Editing a minibinder against a Comamonadaceae acetyltransferase

The binder covered a patch of a putative acetyltransferase from Comamonadaceae made up of several helices, a short stretch of strand and the loops beside them. The surface mixed hydrophobic side chains with lysines, arginines and histidines.

Target sequence: MKVEVATPEDAAEIAALGRLLHDTSSYADIPYNEAKVATLMQHLTKGGDNVVFVVRRDGAIVGGIAGSVAPQWFSDELLGYEFSFFVEPSARHSGAAVKLLLAFKSWCKARGAKKVRIGITTGIHEELTGKFYRRMGFQDAGTLFQLEV

Starting binder, a 92-residue minibinder: MSFIDELMEMSDEELDKVFDEAAKTIKKEGGESSFSLDQLKGLLQVFTDPDNESAKEDLKIVDSLPNEESRIQYLYKALRELLELQDYVQVF

Structure prediction before any mutation:
């Protein structure tokens, strides 16, 4: 499977895959707005400070990572941020997640980012996903807390 | 010429095929017999990026192990675990 830069023409397919994965996840009880996701993906795929990398098998998108570089609020130093990182179950045994993460890291570095931050916000397999990121060279960078209001 | 040197000279298409074939073999029962120590060192660096500090630490640990069999087992286990852990990545 080859990692490629997604284009705005891919946005609808990415959003449709996201809905399918959402419907089979622990987030399935939160409404998924496919049109909203497609609009976001169309924006992120226009280049500049944003990127979406995808992997394809037989012409179909089976995984992706979306993110950006931006200055930190207190500094001009650039930071890479991931927004979405997913691999379809059928593509998991292929090393797709490793390839996508390496591509995003390389892209962030090439754009001058000094750090790349990836959050685990789903609550699913947090310990195992965190172990994966540590094996890929990431370090813990803090904790995210949530309050119902 | 080391295996990592060979990998770093490959085209993106060639490297992608090596990556896919290695990932399949690493997951097979008894797959450790398909690799030399040098090949496993190169694969770790490609799968985790040569500049990865965790990968550098693993290679340092490997050099401290007493014999080639233990070095092979460490690297094979590390690679197999990495490929298994990636299956838990879900963010959206």
């Amino acid at each position: 499977m080859k990692v490629e830069v997604a284009t705005p023409e891919d946005a609808a397919e990415i959003a449709a895959l996201g809905r399918l994965l959402h419907d089979t996840s622990s987030y399935a009880d939160i409404p998924y707005n496919e049109a909203k996701v497609a609009t976001l993906m169309q924006h992120l795929t226009k280049g500049g400070d944003n990127v979406v990398f995808v992997v394809r098998r037989d012409g179909a998108i089976v995984g992706g990572i979306a993110g950006s570089v931006a200055p930190q609020w207190f500094s001009d130093e650039l930071l890479g941020y991931e927004f979405s990182f997913f691999v379809e179950p059928s593509a998991r045994h292929s090393g797709a997640a490793v390839k996508l993460l390496l591509a995003f890291k390389s892209w962030c570095k090439a754009r001058g980012a000094k750090k790349v931050r990836i959050g685990i916000t789903t609550g699913i397999h947090e310990e195992l996903t965190g172990k994966f990121y540590r094996r890929m060279g990431f370090q813990d960078a803090g904790t995210l807390f949530q309050l119902e209001v | 010429m080391s295996f990592i040197d060979e990998l770093m000279e490959m085209s993106d298409e060639e490297l992608d095929k090596v990556f896919d074939e290695a990932a399949k073999t690493i997951k097979k029962e008894g797959g450790e017999s398909s690799f030399s120590l040098d090949q496993l060192k190169g694969l770790l660096q490609v799968f985790t990026d040569p500049d990865n500090e965790s990968a550098k630490e693993d290679l340092k640990i490997v050099d401290s192990l007493p014999n080639e069999e233990s070095r092979i087992q460490y690297l094979y286990k590390a690679l197999r675990e990495l490929l298994e852990l990636q299956d838990y990545v879900q963010v959206f």

All structures and binding outcomes here were computed, and none was measured. A script chose the edits, and each trial was made on and compared with the best design so far, the incumbent. Residues belong to the binder unless marked as the target's.

In trial 1, p.Asp16Trp made the modelled interaction weaker. Asp16, in helix 2, had rested against target Lys2 and formed a salt bridge with target Lys99. The variant could not be placed reliably, so its contacts were unknown, but a bulky neutral ring probably suited those lysines less than a small acid.

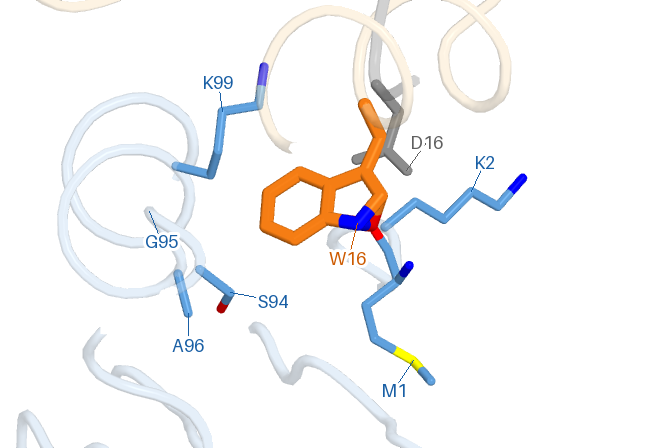
The edit p.Asp16Trp near target Lys2 and Lys99, with the old side chain gray, the new one orange and target residues blue. Here and below, any dashes link polar atoms that lie close in one sampled model; a bond that most other predictions lack is treated as absent in the text.

Trial 2, p.Val46Thr + p.Gln86Lys, came out behind in the prediction. Val46 in helix 3 had only grazed target Leu102, whereas Gln86 in helix 5 had lain against target Gly95, Ala97 and Phe132 and hydrogen-bonded to the backbone of target Ala97 and Val98. No dependable pose emerged. Losing those bonds seemed the likelier cause, though the edits were not separated.

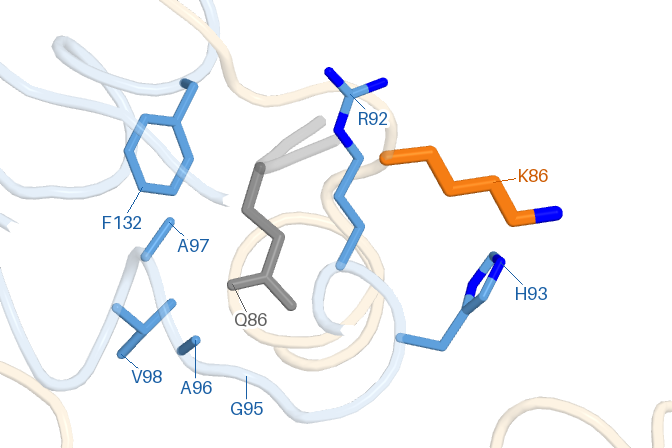
The edit p.Gln86Lys laid onto the earlier design's pose, near target Gly95, Ala97, Val98 and Phe132.

Trial 3, p.Ala78Glu + p.Phe92His, ranked level with the incumbent, which stayed. Glu78 in helix 5 made a salt bridge to target Arg135, which alanine had hardly reached, but Asp58 lost its own bridge to that arginine. At the C-terminus, Phe92 had packed against target His22 and Phe86; histidine instead met target Glu82 and bonded to the backbone of target Gly119. Gains and losses may have cancelled.

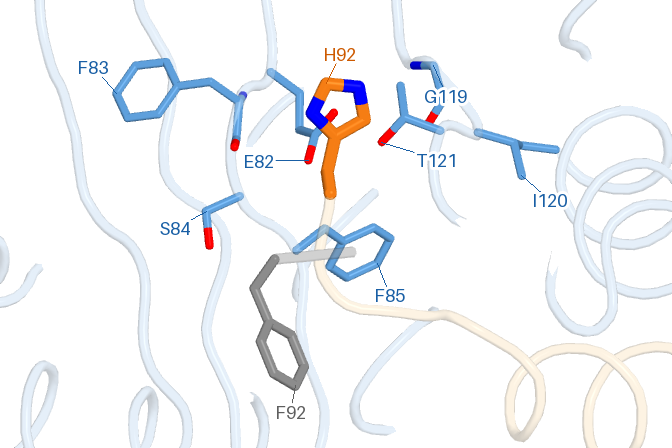
The edit p.Phe92His with target Glu82, Phe85 and Gly119.

With p.Thr48Trp, trial 4 scored below the incumbent. Thr48 in helix 3 had lightly brushed target Leu102, Arg135 and Met136. There may have been too little room for tryptophan, but the predicted complex was too uncertain to confirm that.

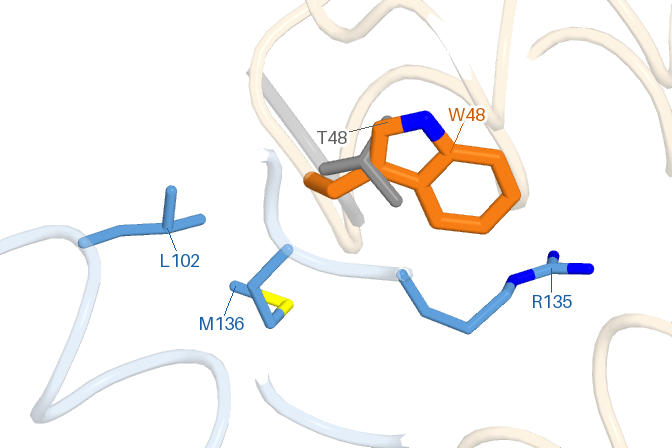
The edit p.Thr48Trp beside target Leu102, Arg135 and Met136.

Trial 5, p.Glu13Asp + p.Lys27Arg, was predicted to boost binding and became the incumbent. Both positions lay in helix 2. Glu13 had held no lasting contact, while the shorter aspartate formed a salt bridge with target Lys2. Arg27 kept lysine's packing and hydrogen bond with target His93, and Phe92 picked up target Tyr27. The new bridge was a plausible explanation, although neither edit was tried alone.

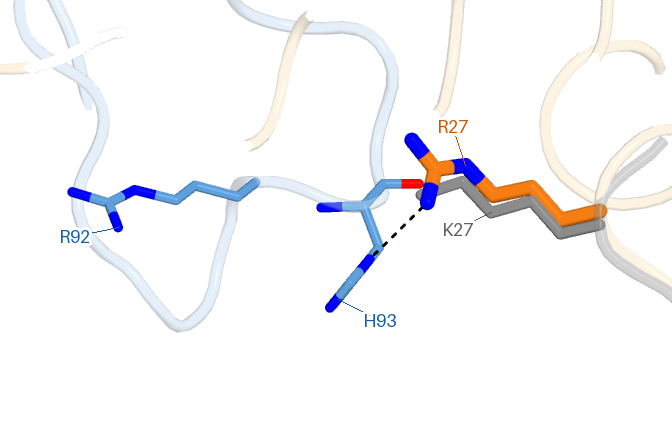
The edit p.Lys27Arg beside target Arg92 and His93.

In trial 6, p.Asp16Leu + p.Phe47Tyr ranked far lower. Leucine removed the acid that had paired with target Lys99. Tyrosine added a hydroxyl in helix 3, where Phe47 had skimmed the hydrophobic target residues Val98, Leu102 and Met136. Either could have been costly, and the model offered no trustworthy arrangement to inspect.

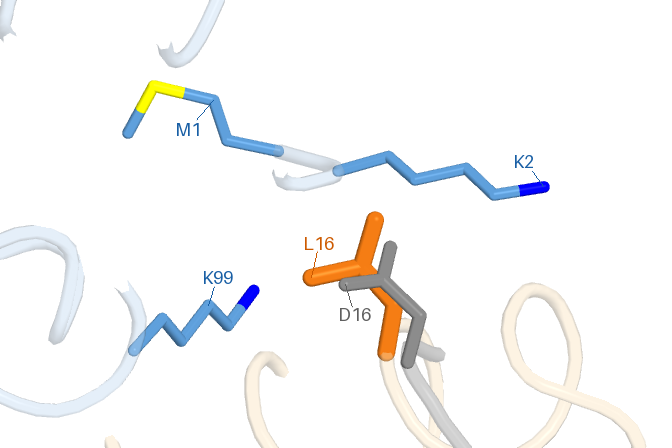
The edit p.Asp16Leu laid onto the earlier design's pose, near target Met1, Lys2 and Lys99.

The modelled interaction got stronger in trial 7 with p.Ala23Val, which was carried forward. Ala23 in helix 2 had lacked a consistent partner; valine packed against target Ser94, its extra methyl groups apparently filling a small gap. Val89 also gained contact with target Ala97, while Phe92 left target Tyr27.

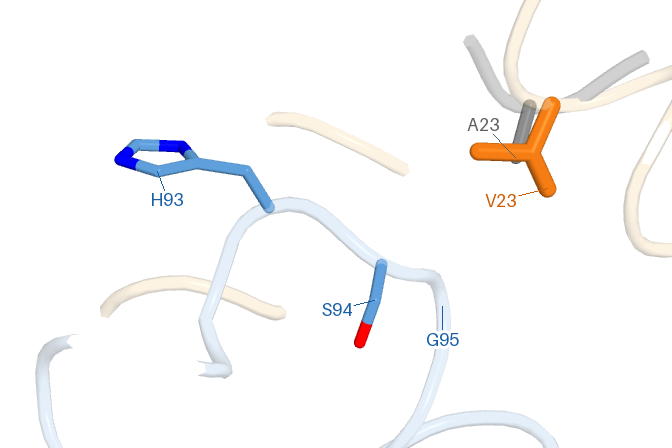
The edit p.Ala23Val with target His93, Ser94 and Gly95.

Trial 8, p.Gln86Glu + p.Gln90Gly, came out ahead in the prediction, and both edits were kept. Glutamine at 86 had bonded to the backbone of target Ala97 and Val98; glutamate extended this along the whole stretch from target His93 to Val98. There a loop entered a helix, whose first turn exposes backbone NH groups and generally welcomes a negative charge. In the tail, Gly90 gave up glutamine's bonds to target Arg92 and Thr122 and its packing on target Ile124. Leu82 gained target Val98, and Leu83 gained target His93. The glutamate was the likely source of the gain, but a more flexible tail might have helped.

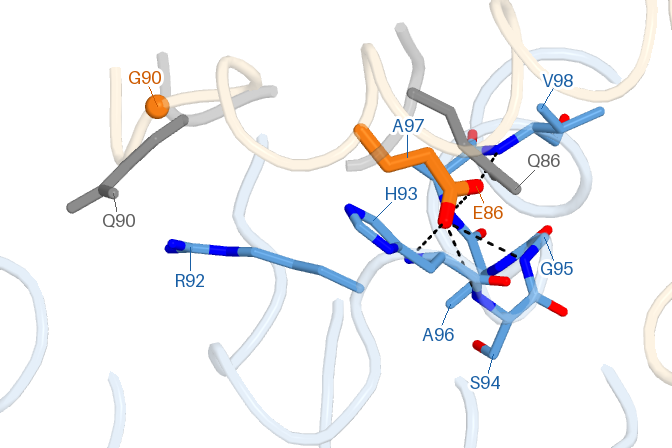
The edits p.Gln86Glu + p.Gln90Gly with the target stretch from Arg92 to Val98.

Trial 9, p.Leu82Met, was predicted to diminish binding. Leu82 in helix 5 had nestled against target Val98, Phe132 and Met136. Methionine kept target Met136 and reached target Arg135 but lost the other partners, suggesting that branched leucine filled this hydrophobic hollow better. New packing of Phe92 against target Ile14, Gly18 and Tyr32 did not make up for it.

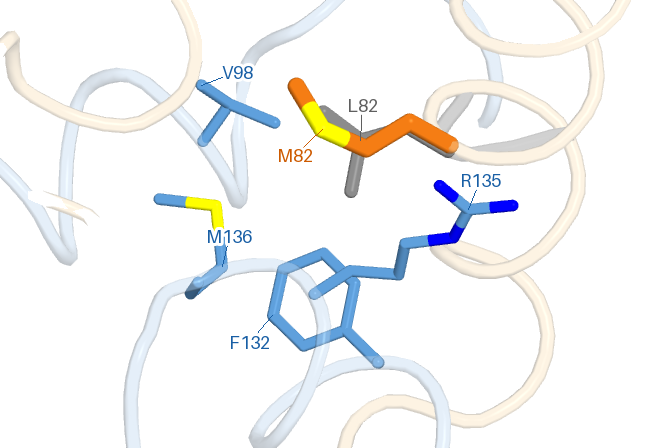
The edit p.Leu82Met among target Val98, Phe132, Arg135 and Met136.

In trial 10, p.Glu84Asn left the prediction essentially unchanged and was not kept. Both side chains at this helix 5 position only grazed target His93, so the charge seemed to matter little. Phe92 shifted as in the previous trial, again without a net benefit.

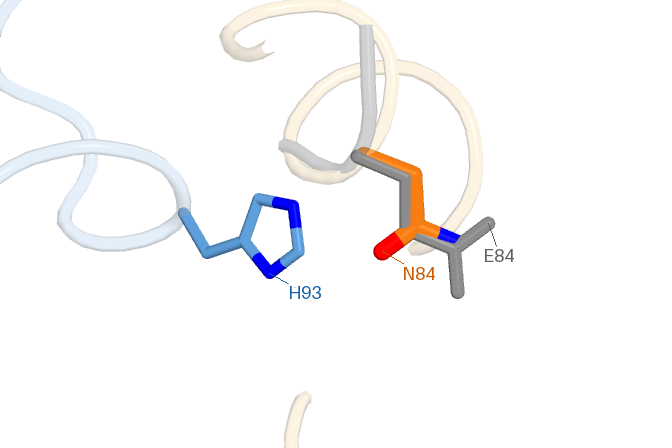
The edit p.Glu84Asn next to target His93.

Trial 11, p.Asp51Gln + p.Glu84Tyr, ranked lower. Asp51, in a loop, had formed a salt bridge with target Lys109, and neutral glutamine found no stable partner. Tyr84 packed more fully against target His93 than glutamate had, while Glu86 lost contact with target Arg92. The broken bridge could explain the decline, though tyrosine could not be cleared.

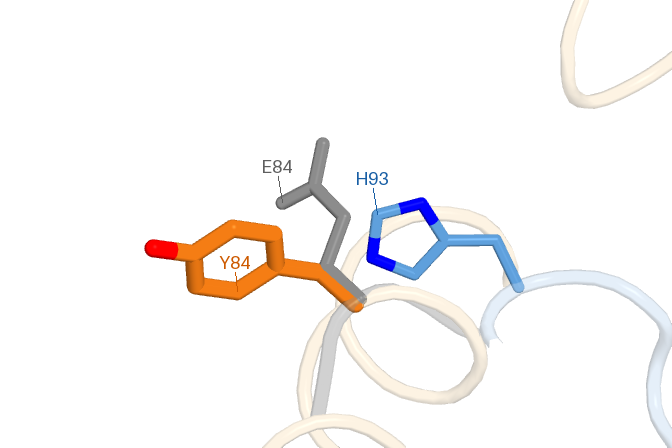
The edit p.Glu84Tyr next to target His93.

With p.Leu83Glu in trial 12, the modelled interaction got much weaker. Leu83 in helix 5 had leaned on target His93, and the variant had no convincing docked position. Glutamate may have put a charge in a partly buried spot, or repelled Glu86 and Asp87 on the next helical turn.

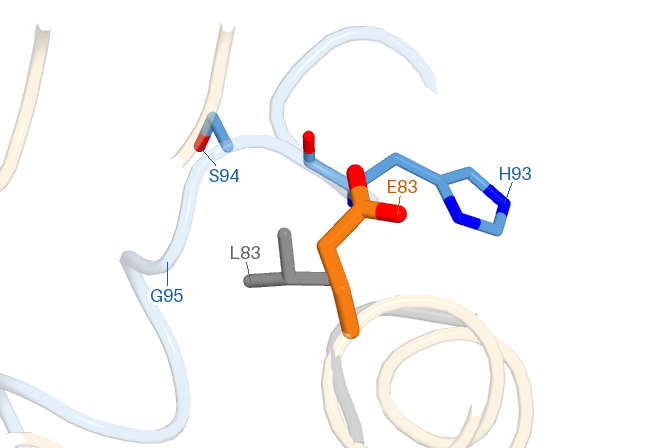
The edit p.Leu83Glu near target His93, Ser94 and Gly95.

Trial 13, p.Ser54Pro + p.Glu81Asp, scored about even, so the incumbent stood. Ser54 in helix 4 had brushed target Arg134 and Arg135, and proline settled against target Gly137. In helix 5, Asp81 lost glutamate's salt bridge to target Lys131, presumably for lack of reach. The proline contact and a new bridge from Asp51 to target Lys105 may have offset that.

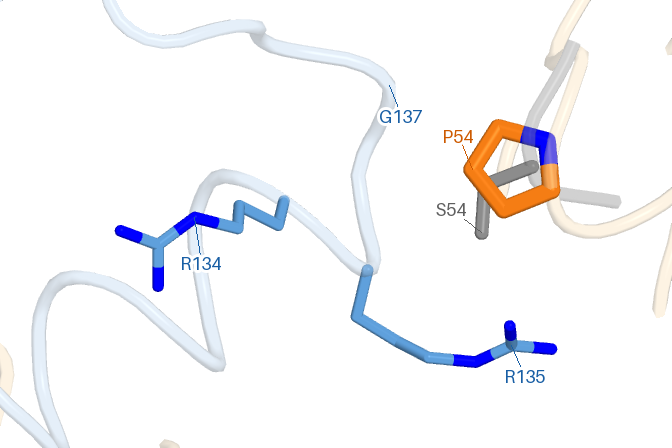
The edit p.Ser54Pro with target Arg134, Arg135 and Gly137.

Trial 14, p.Asp16Ala + p.Phe92Leu, fell far behind in the prediction. Alanine lost the contact with target Lys2 and the salt bridge to target Lys99. Phe92, against target Tyr27 in this comparison, gave way to a leucine that packed on target Leu21 and bonded through its backbone to target Ser25. Glu86 also lost its bond to target Ala96. Blame could not be divided, but large, medium and small neutral replacements of Asp16 had all appeared in lower-ranked designs, pointing to its charge.

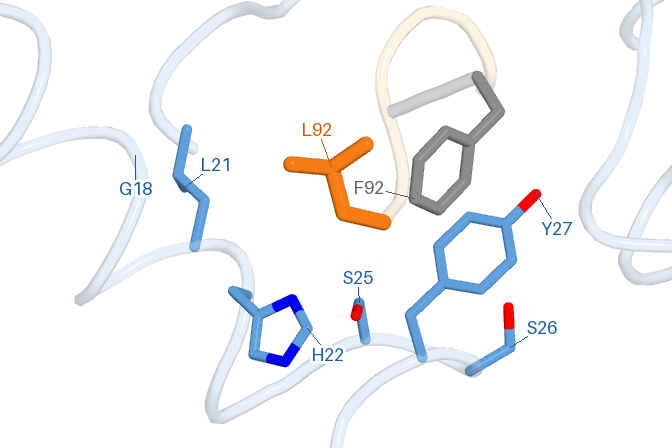
The edit p.Phe92Leu, with the old binder laid onto the new pose, near target Leu21, Ser25 and Tyr27.

In trial 15, p.Ser54Ala + p.Ala78Gly scored above the incumbent and replaced it. Ala54, like serine, made only glancing contacts, now including target Gly137. Gly78 formed a backbone hydrogen bond to target Arg135, and Leu82 gained packing on that arginine as Asp58 lost its bridge to it. Removing the methyl at 78 may have let the arginine lie closer to helix 5, while alanine may have steadied helix 4; their contributions were not resolved.

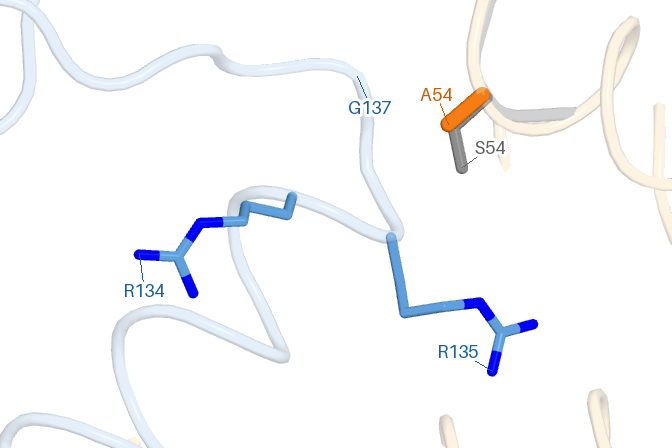
The edit p.Ser54Ala with target Arg134, Arg135 and Gly137.

Trial 16, p.Ala54His + p.Leu85Asp, was predicted to diminish binding sharply. Leu85 in helix 5 had packed against target Leu128, Lys131 and Phe132. Aspartate lost target Leu128 and gained a salt bridge to target Arg135. His54 pressed against target Arg134 and Arg135, and the Gly78 hydrogen bond disappeared. Burying a charge beside target Phe132 probably cost more than the bridge returned, though histidine might also have displaced the arginine.

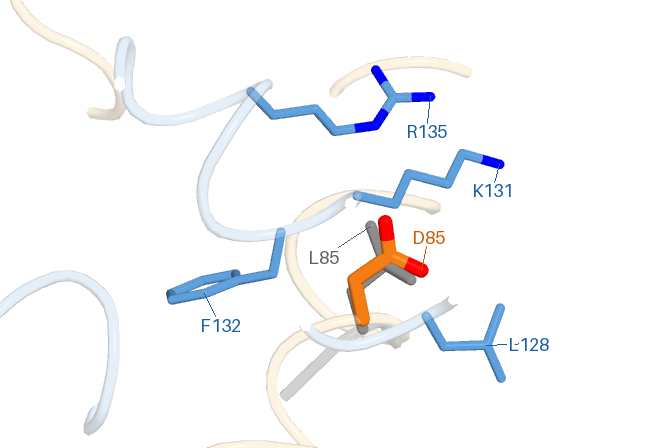
The edit p.Leu85Asp among target Leu128, Lys131, Phe132 and Arg135.

In trial 17, p.Glu86Lys ranked far lower. Glu86 had accepted hydrogen bonds from the backbone of target His93 through Val98, which lysine's positively charged amine cannot do. The variant's placement was unreliable, but the ranking fitted trial 2 and suggested an order at this position: glutamate, then glutamine, then lysine.

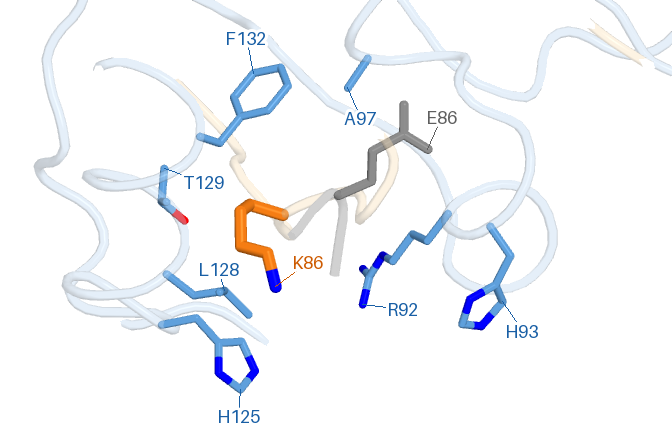
The edit p.Glu86Lys with target Arg92, His93, Ala97 and Phe132.

Trial 18, p.Asp20Val + p.Asn52Gly, came out behind in the prediction. Asp20 in helix 2 had bonded to the backbone of target Met1 and paired with target Lys99; valine merely grazed them. The loop residue Asn52 had bonded to the backbone of target Arg135 and Met136, and glycine held no persistent contact. Either loss might have outweighed the restored bridge between Asp58 and target Arg135.

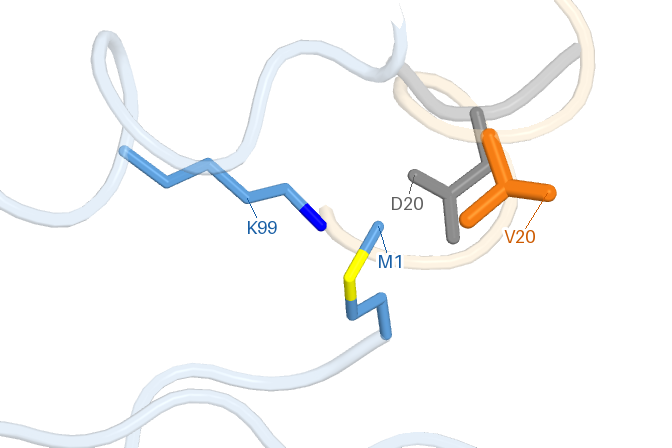
The edit p.Asp20Val near target Met1 and Lys99.

The best design overall was that of trial 15, carrying p.Glu13Asp + p.Ala23Val + p.Lys27Arg + p.Ser54Ala + p.Ala78Gly + p.Gln86Glu + p.Gln90Gly. It ranked far higher than the start, with a confidently predicted interface.

Final binder: MSFIDELMEMSDDELDKVFDEAVKTIRKEGGESSFSLDQLKGLLQVFTDPDNEAAKEDLKIVDSLPNEESRIQYLYKGLRELLELEDYVGVF

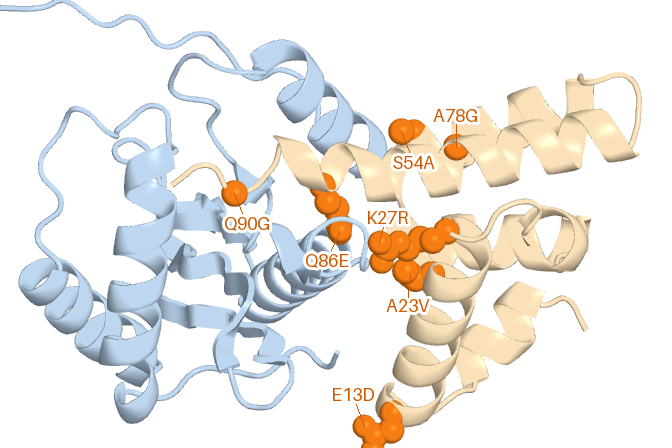
The whole final complex, with the target pale blue, the binder pale orange and side chains that differ from the start as orange spheres.

The predictions favored an interface centred on helix 5, with glutamate at 86 accepting backbone hydrogen bonds where the target's loop entered a helix. Around it they favored leucine at 82 and 85 against the hydrophobic patch at target Phe132, leucine at 83 against target His93, and valine at 23 against target Ser94. Acids faced the target's lysines: Asp13 met Lys2, Asp16 and Asp20 met Lys99, Asp49 met Lys105, Asp51 met Lys109, and Glu81 met Lys131. Asn52 bonded to the target backbone, and small residues at 54 and 78 did best near target Arg135. Phe19, Tyr88 and Val89 supplied further packing but were never varied.

The predictions disfavored lysine at 86, glutamate at 83, methionine at 82 and tryptophan at 16 or 48. Paired edits also argued, less firmly, against an acid at 85 and against neutralizing Asp20 or Asp51. Position 84 tolerated asparagine, and the tail's Phe92 changed partners so often that its extra contacts were a poor guide to predicted binding.